Sequence changes in an antibody Fv designed against a bacterial DUF4258 domain-containing protein

Target sequence: MEVLGYKISKHLERYLSGIRSFIKTEWIARVILEPEFVEEVSEEEVRLWKKIPEFGNRFLRVVVNPKDKIIITAFF

Starting Fv sequence: VH: QVQLVQSGAEVKKPGASVKVSCKAFGYTFTDSLMHWVRQAPGQGLEWVGWILDKYSSTNYAQKFQGRVTMTRDTSISTAYMELSRLRSDDTAVYYCARDDDDDNVMAIWGQGTMVTVSS VL: DIQMTQSPSSVSASVGDRVTIACRASESIGNVVNWYQQRPGKAPQLLIYAASKLQSGVPSRFSGSGSGTDFTLTINSLQPEDFATYYCQQNVIDPATFGGGTKLEIK

A model of the two together, with the target as the first chain:
């Protein structure tokens, strides 16, 4: 599975197909495209946040490895 | 069978740091969360945070932010939790617990590590 | 954060009794509730996940139900090994949170 040219980690695939399937891939895409907050932890880890109105206006954090183009995880 | 084995009990003074280890046996490491949960004597369970073992990404409970660091060494299948600036109310049993690959639950628990903080 | 309110805090019961333990989430969490058993001096052990699914090796006298905000754990025909403390947990939103526990004691 890919989102905006990023491959999704096996961990996140299990999340999205399991008990956390309430997280929508379109929400992950919104966070990557138009984040409200960004934290660059390293070349291999960037954290992105955006409010998701459909889920109580809570911040969704998306963690990516931009070097390898992988979405590591996403969670509220 | 899968086991998590933690380092031994620790006695510390206020202001010190402690580093607890949690070694995994009997399985191939997967992209899973390792949680840390503590339990003060006679009290309930309190989540400290998690580390994603493949990527070293972390998330900590707010009350521990700035005092806790979670790391891992994948070459020896070992996770670590370090808690700094210890105080007496950090006295607790600290557990590592691993998510189940199918359902993201804390399915496998270490035996616990007692950390006692006293002057 | 999502609070998990568990009741009762303790219950005294006899072998063979049926016991029901309640857990309420401060917000709707669907069916994403786990139940753990902790015997004295031991680590917690997973009993039930996704509100009603039994973990492998758990006896069928344990059952779980509920959705939304209200959840229950039921133990039919208590056995001596069931006298322990029970915790509910949500893991939908970080921080993961546990109920305050229910200590089940022999009468």
């Amino acid at each position: 599975m890919e989102v905006l040219g990023y491959k999704i980690s096996k961990h996140l695939e299990r999340y999205l197909s399991g008990i956390r399937s309430f997280i929508k891939t379109e929400w992950i895409a919104r966070v990557i495209l138009e984040p409200e907050f960004v934290e660059e932890v390293s070349e291999e880890e960037v954290r992105l946040w955006k409010k998701i109105p459909e889920f109580g206006n809570r911040f969704l954090r998306v963690v990516v490895n931009p070097k390898d183009k992988i979405i590591i995880t996403a969670f509220f | 069978q899968v086991q998590l084995v933690q380092s031994g009990a620790e006695v510390k003074k206020p202001g010190a740091s402690v580093k607890v280890s949690c070694k995994a046996f009997g399985y191939t490491f997967t992209d899973s969360l390792m949680h840390w949960v503590r339990q003060a004597p006679g009290q309930g369970l309190e989540w400290v945070g998690w580390i994603l073992d493949k990527y070293s990404s972390t998330n900590y409970a707010q009350k521990f932010q700035g005092r806790v660091t979670m790391t891992r060494d994948t070459s020896i299948s070992t996770a670590y939790m370090e808690l700094s600036r210890l105080r007496s109310d950090d006295t607790a049993v600290y557990y590592c617990a691993r998510d189940d690959d199918d359902d993201n639950v804390m399915a496998i628990w270490g035996q616990g590590t007692m950390v006692t903080v006293s002057s | 954060d999502i609070q998990m309110t568990q009741s009762p805090s303790s219950v005294s019961a006899s072998v063979g009794d049926r016991v029901t333990i309640a857990c309420r989430a401060s917000e709707s969490i669907g069916n994403v509730v786990n139940w753990y058993q902790q015997r004295p001096g031991k680590a917690p052990q997973l009993l039930i996940y996704a509100a009603s699914k039994l973990q492998s090796g758990v006896p069928s006298r344990f059952s779980g139900s509920g959705s939304g905000t209200d959840f229950t754990l039921t133990i039919n025909s208590l056995q001596p090994e069931d006298f322990a403390t029970y915790y509910c947990q949500q893991n939908v939103i970080d921080p993961a949170t546990f109920g305050g526990g229910t200590k089940l004691e022999i009468k």

Heavy- and light-chain residues carry the prefixes H: and L:, and target residues have none. Numbering is sequential along each chain. All structures and binding effects are predictions from modelled interfaces, and none is measured.

The site spans helix, strands and loops. In the starting model, H:D31, H:S32, H:L33, H:L52 and CDR-H3 engage the helical residues H11, R14 and Y15. CDR-H2 lies against the strands at E45, R61, I72 and F75. CDR-L3 reaches the loop residues R20, F22, F55 and F76, and L:E27 forms a salt bridge with R58. Each design is compared with the parent sequence, the best one up to that point.

Design 1. H:L33F/H:W50Y changes a CDR-H1 leucine resting on H11 and Y15 and a CDR-H2 tryptophan resting on F75. If both changes are made, binding is likely to be far poorer, so the parent sequence stands. The variant cannot be placed reliably on the target, leaving no contacts from which to assign a cause.

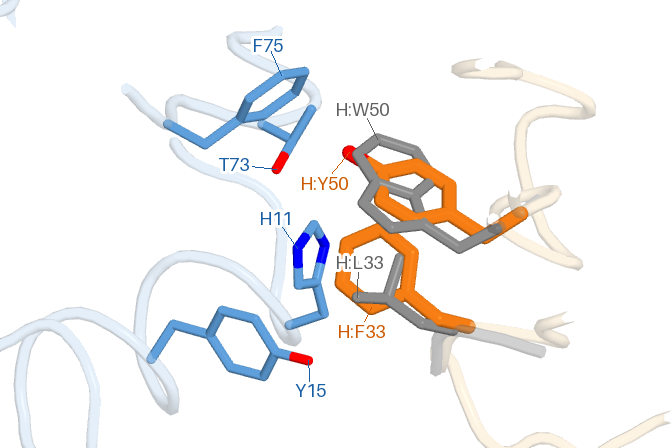
H:L33F/H:W50Y near H11, Y15, T73 and F75, with old side chains gray, new ones orange and target residues blue. Each close-up shows one of several predicted models, with close polar atoms joined by dashes; a bond that most other predictions lack is treated as absent in the text.

Design 2. L:D94E lengthens a CDR-L3 residue that touches F75 and shares a backbone hydrogen bond with F76. The variant's predicted affinity rises far above the parent's, and the change is kept. Glutamate preserves both contacts, while H:D103 gains packing and a salt bridge with R14. The extra methylene may let the Fv settle differently, but the local contacts do not explain so large a gain.

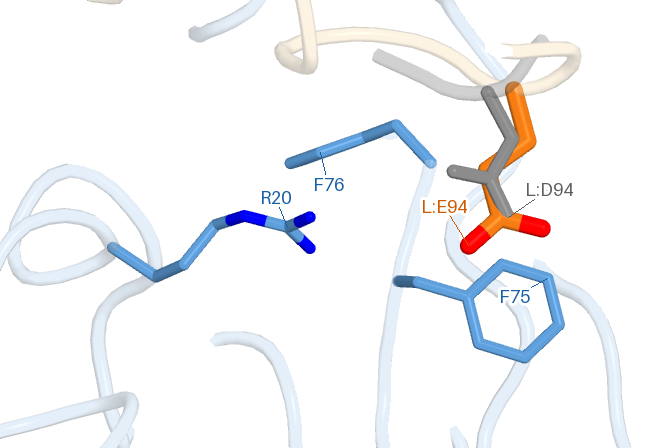
L:D94E beside R20, F75 and F76.

Design 3. H:Y55M/L:E94W replaces a CDR-H2 tyrosine covering S9, I70 and I72, and the glutamate at F75 and F76. This binder is predicted to underperform the parent sequence badly and is dropped. No dependable pose emerges. Losing the flat ring over the isoleucines or adding bulk near F75 could each be responsible.

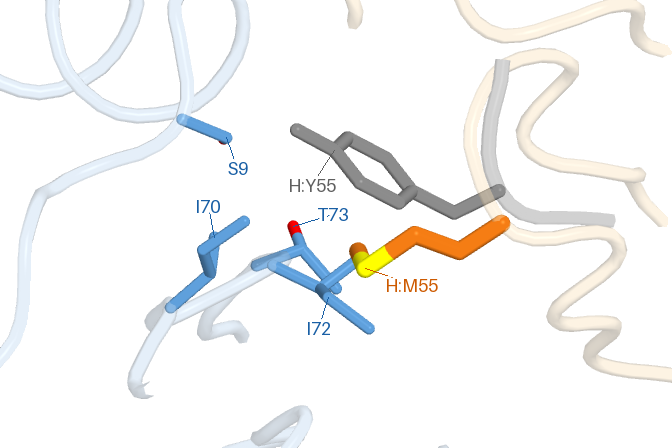
H:Y55M laid onto the parent's pose, with S9, I70, I72 and T73.

Design 4. H:L33F alone enlarges a leucine that, in the current parent, touches only H11. The change looks neutral for predicted binding and is not kept. Phenylalanine reaches Y15 as well, H:D99 hydrogen-bonds to Y15, and L:E94 forms a salt bridge with R20, all without evident benefit. The ring seems to fit, which shifts suspicion in design 1 toward H:W50Y.

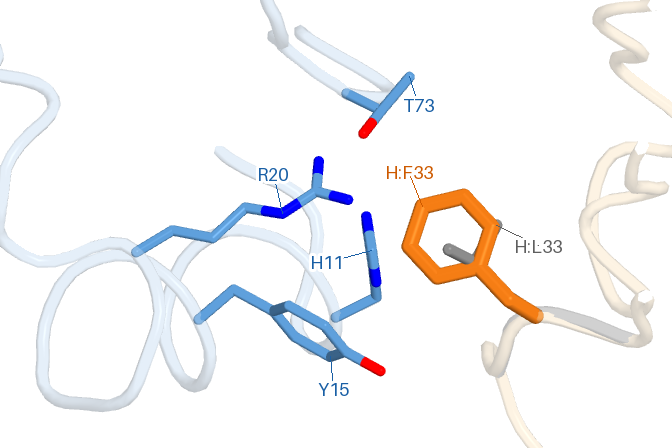
H:L33F among H11, Y15, R20 and T73.

Design 5. H:D31Y/H:D103A removes two aspartates. H:D31 lies against H11, hydrogen-bonds to the backbone of K10 and H11, and bonds to R14 through its own backbone; H:D103, in CDR-H3, forms a salt bridge with R14. With these changes, binding is expected to be much poorer, and neither is kept. Tyrosine contacts K10 and H11 but makes only a backbone hydrogen bond to H11. Alanine merely grazes Y15, and L:V32 leaves F22. The lost H:D31 bonds are a plausible cause, since a short carboxylate suits the backbone amides at the start of a helix, though the changes are not separated.

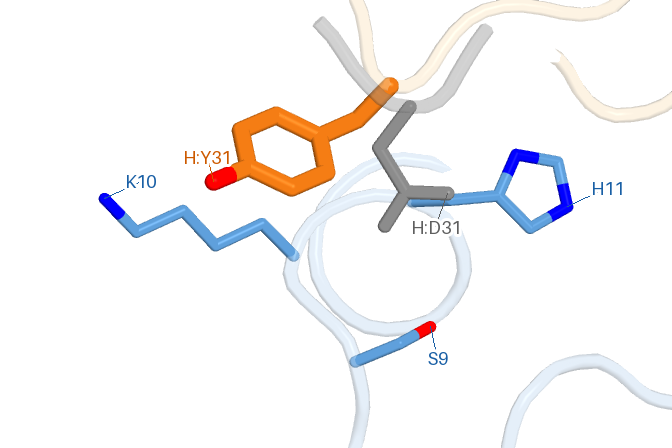
H:D31Y beside S9, K10 and H11.

Design 6. H:D31Y/L:E94W puts aromatics in place of the aspartate at K10, H11 and R14 and the glutamate at F75 and F76. Predicted affinity sinks far below that of the parent sequence, which stands. Tryptophan retains the glutamate's contacts and adds Y15 and R20, but tyrosine hydrogen-bonds only through its backbone, and H:D103 loses R14. The added packing apparently cannot replace the polar contacts at the helix, although either change could be at fault.

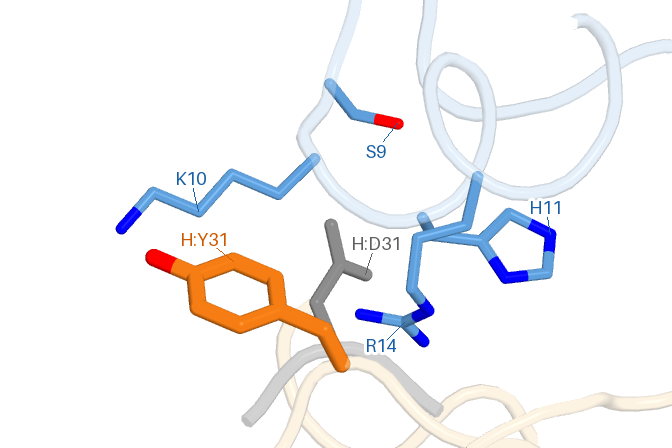
H:D31Y with S9, K10, H11 and R14.

Design 7. H:L33F/H:D103T changes the leucine on H11 and the aspartate paired with R14. The binder bearing both outperforms the parent in the model and replaces it. Phenylalanine spans H11, Y15 and R20, while threonine only brushes I19. Hydrogen bonds appear from H:D31 to H11 and from H:D99 to Y15, and H:L52 meets T73. Since H:L33F alone is neutral, the gain appears to need H:D103T. Removing one charge from a run of aspartates may help CDR-H3 settle, even at the cost of a salt bridge.

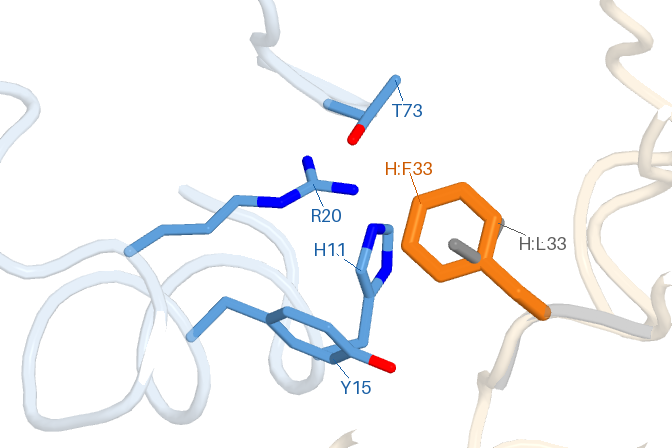
H:L33F with H11, Y15, R20 and T73.

Design 8. H:V105A/L:I93V trims a CDR-H3 valine on I19 and a CDR-L3 isoleucine on R58 and F76. The pair seems to hurt predicted binding severely and is discarded. L:V93 keeps both partners, whereas alanine has no lasting contact. H:F33 also loses R20, and H:D31 loses a hydrogen bond to H11. Uncovering the hydrophobic I19 is the likelier cause, though it is not isolated.

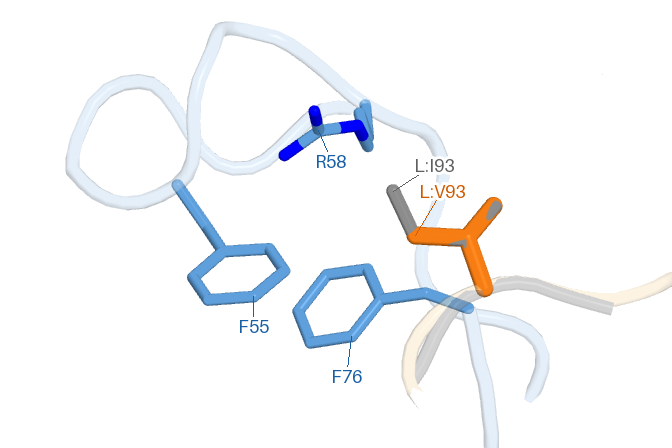
L:I93V near F55, R58 and F76.

Design 9. H:N104G/L:K53N changes a CDR-H3 asparagine lying on Y15 and I19 and a CDR-L2 lysine with no stable target contact. If both are changed, binding is likely to be comparable, and the parent sequence is retained. Glycine hardly reaches Y15 and I19, and L:N53 remains unengaged. The H:N104 side chain therefore seems to contribute little.

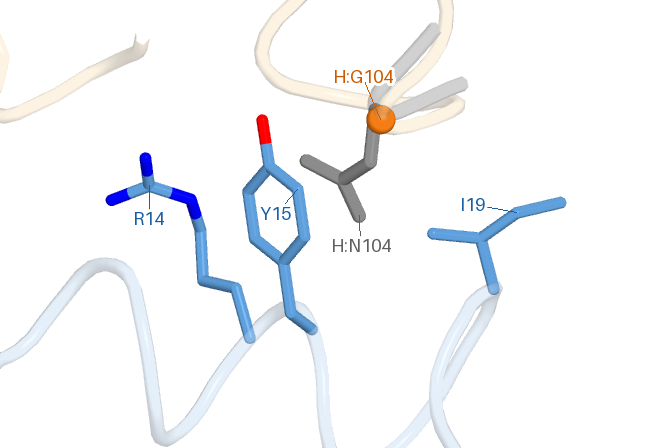
H:N104G beside R14, Y15 and I19.

Design 10. H:F33Y/L:E94D adds a hydroxyl to the ring on H11, Y15 and R20 and restores the shorter acid at F75 and F76. Computed affinity falls far below the parent's, and the variant is dropped. It has no reliable pose. Undoing the gain of design 2 could suffice to explain the loss, so the hydroxyl's effect is unknown.

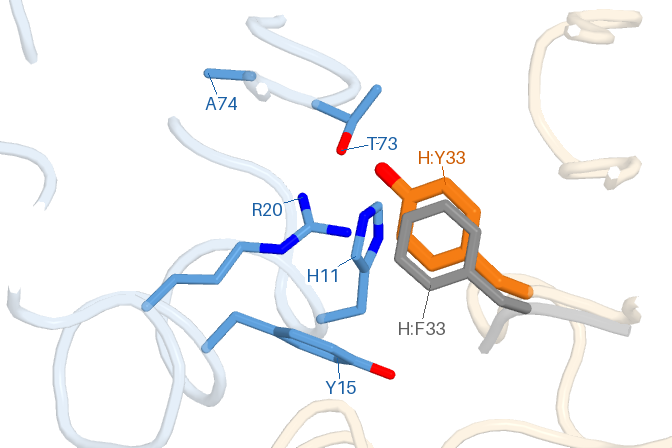
H:F33Y laid onto the parent's pose, with H11, Y15, R20, T73 and A74.

Design 11. H:S57T/H:N104L changes a CDR-H2 serine hydrogen-bonded to E45 and the asparagine on Y15 and I19. This binder is predicted to perform like the parent sequence and is not adopted. Threonine, which also has a hydroxyl, preserves the E45 bond. Leucine keeps Y15 and I19 and adds R14, which gains polar contacts with H:D31 and H:S32. Position H:104 again appears permissive.

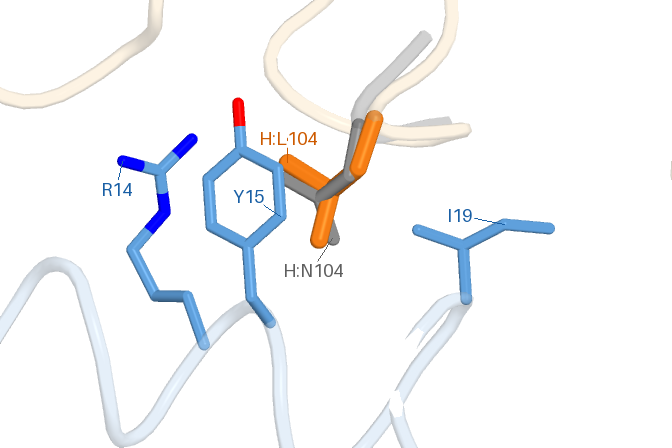
H:N104L beside R14, Y15 and I19.

Design 12. H:S56G/L:G30L changes residues in CDR-H2 and CDR-L1, neither in regular contact with the target. The pair seems to help predicted binding, and both changes are carried forward. H:G56 stays unengaged, while L:L30 now lies against F22. Hydrophobic cover for this ring is a plausible reason, although added flexibility in CDR-H2 cannot be excluded.

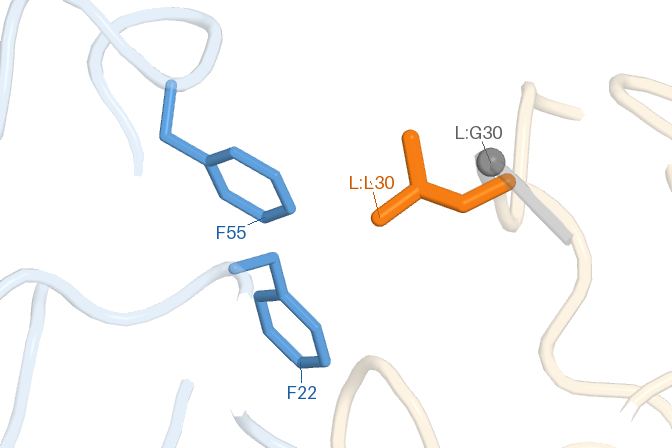
L:G30L near F22 and F55.

Design 13. L:I93V alone shortens the isoleucine on R58 and F76. With this change, binding is expected to be comparable, so the parent sequence stands. Valine holds both contacts, suggesting that the extra carbon is dispensable. This strengthens the case against H:V105A in design 8, although the parents differ.

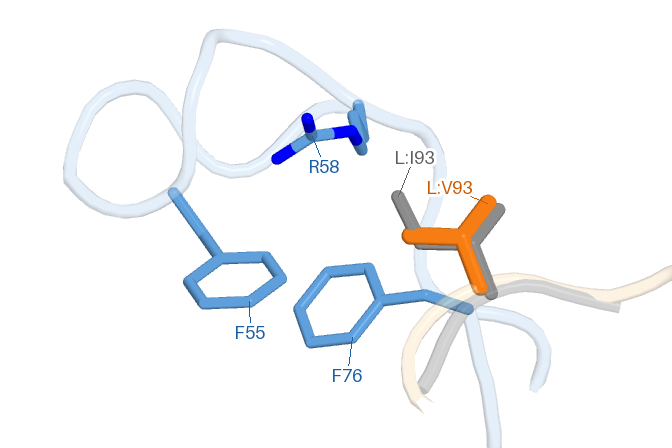
L:I93V with F55, R58 and F76.

Design 14. H:D31E/H:V105T lengthens the aspartate bonded to K10, H11 and R14 and puts a polar residue in place of the valine on I19. Predicted affinity sinks below the parent's, and neither change is kept. Glutamate loses the hydrogen bonds and touches only K10, and threonine disengages from I19. H:D101 and H:D102 find new bonds, but CDR-H2 loses contact with I70 and T73. Conserving charge at H:31 and shape at H:105 is apparently insufficient, with either change a possible cause.

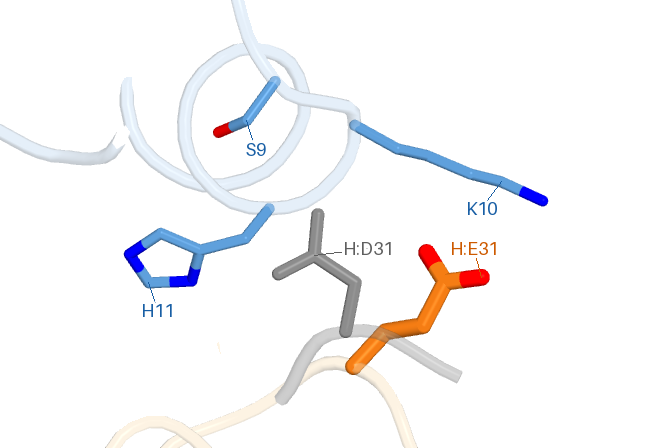
H:D31E beside S9, K10 and H11.

Design 15. H:W50R/H:S57N replaces the tryptophan on F75 and the serine bonded to E45. The binder bearing both is predicted to underperform the parent by a wide margin and is dropped. Asparagine keeps the E45 bond and adds contact with V63, but arginine scarcely meets F75. Lost aromatic packing, perhaps worsened by positive charge near an arginine-rich surface, is the likelier reason, although H:W50R is not tested alone.

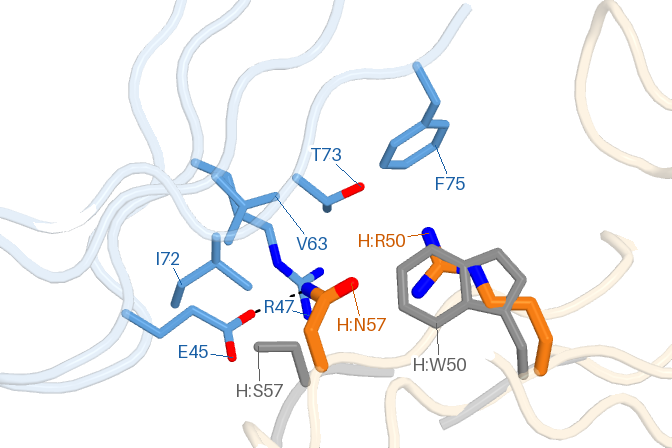
H:W50R/H:S57N with E45, R47, V63, I72, T73 and F75.

The best sequence overall is design 12, which carries H:L33F/H:S56G/H:D103T/L:G30L/L:D94E. Its interface is modelled with confidence, and it is predicted to bind far better than the starting Fv.

Final Fv sequence: VH: QVQLVQSGAEVKKPGASVKVSCKAFGYTFTDSFMHWVRQAPGQGLEWVGWILDKYGSTNYAQKFQGRVTMTRDTSISTAYMELSRLRSDDTAVYYCARDDDDTNVMAIWGQGTMVTVSS VL: DIQMTQSPSSVSASVGDRVTIACRASESILNVVNWYQQRPGKAPQLLIYAASKLQSGVPSRFSGSGSGTDFTLTINSLQPEDFATYYCQQNVIEPATFGGGTKLEIK

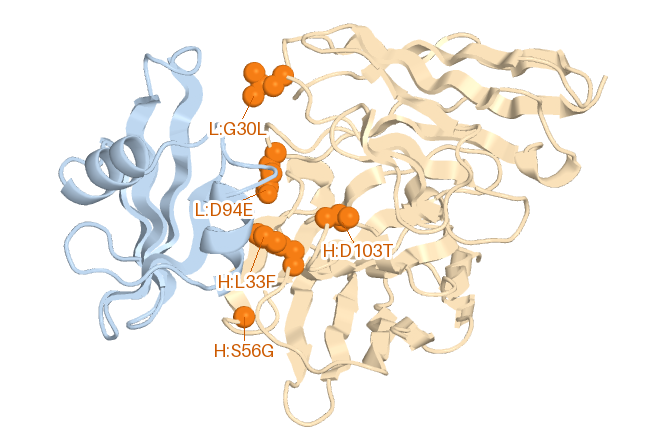
The final complex, with the target pale blue, the binder pale orange and side chains that differ from the start as orange spheres.

Against this target, the predictions favor short polar contacts at the helix and hydrophobic cover across the strands and loops. At the helix, this means aspartate at H:31 for K10 and H11, and phenylalanine at H:33 together with threonine at H:103. Around F75, they favor tryptophan at H:50 and glutamate at L:94, the only large gain traced to a single change. The best model also has tyrosine at H:55 over I70 and I72, valine at H:105 on I19, leucine at L:30 on F22, and a small hydroxyl residue at H:57 for E45. Most of these preferences are inferred from paired changes.

H:104 tolerates glycine or leucine, L:93 tolerates valine, and the H:103 salt bridge is dispensable. The predictions argue against longer or bulkier residues at H:31, replacing the aromatics at H:50 and H:55, smaller or polar residues at H:105, and aspartate or tryptophan at L:94. Added contacts alone do not ensure better predicted binding.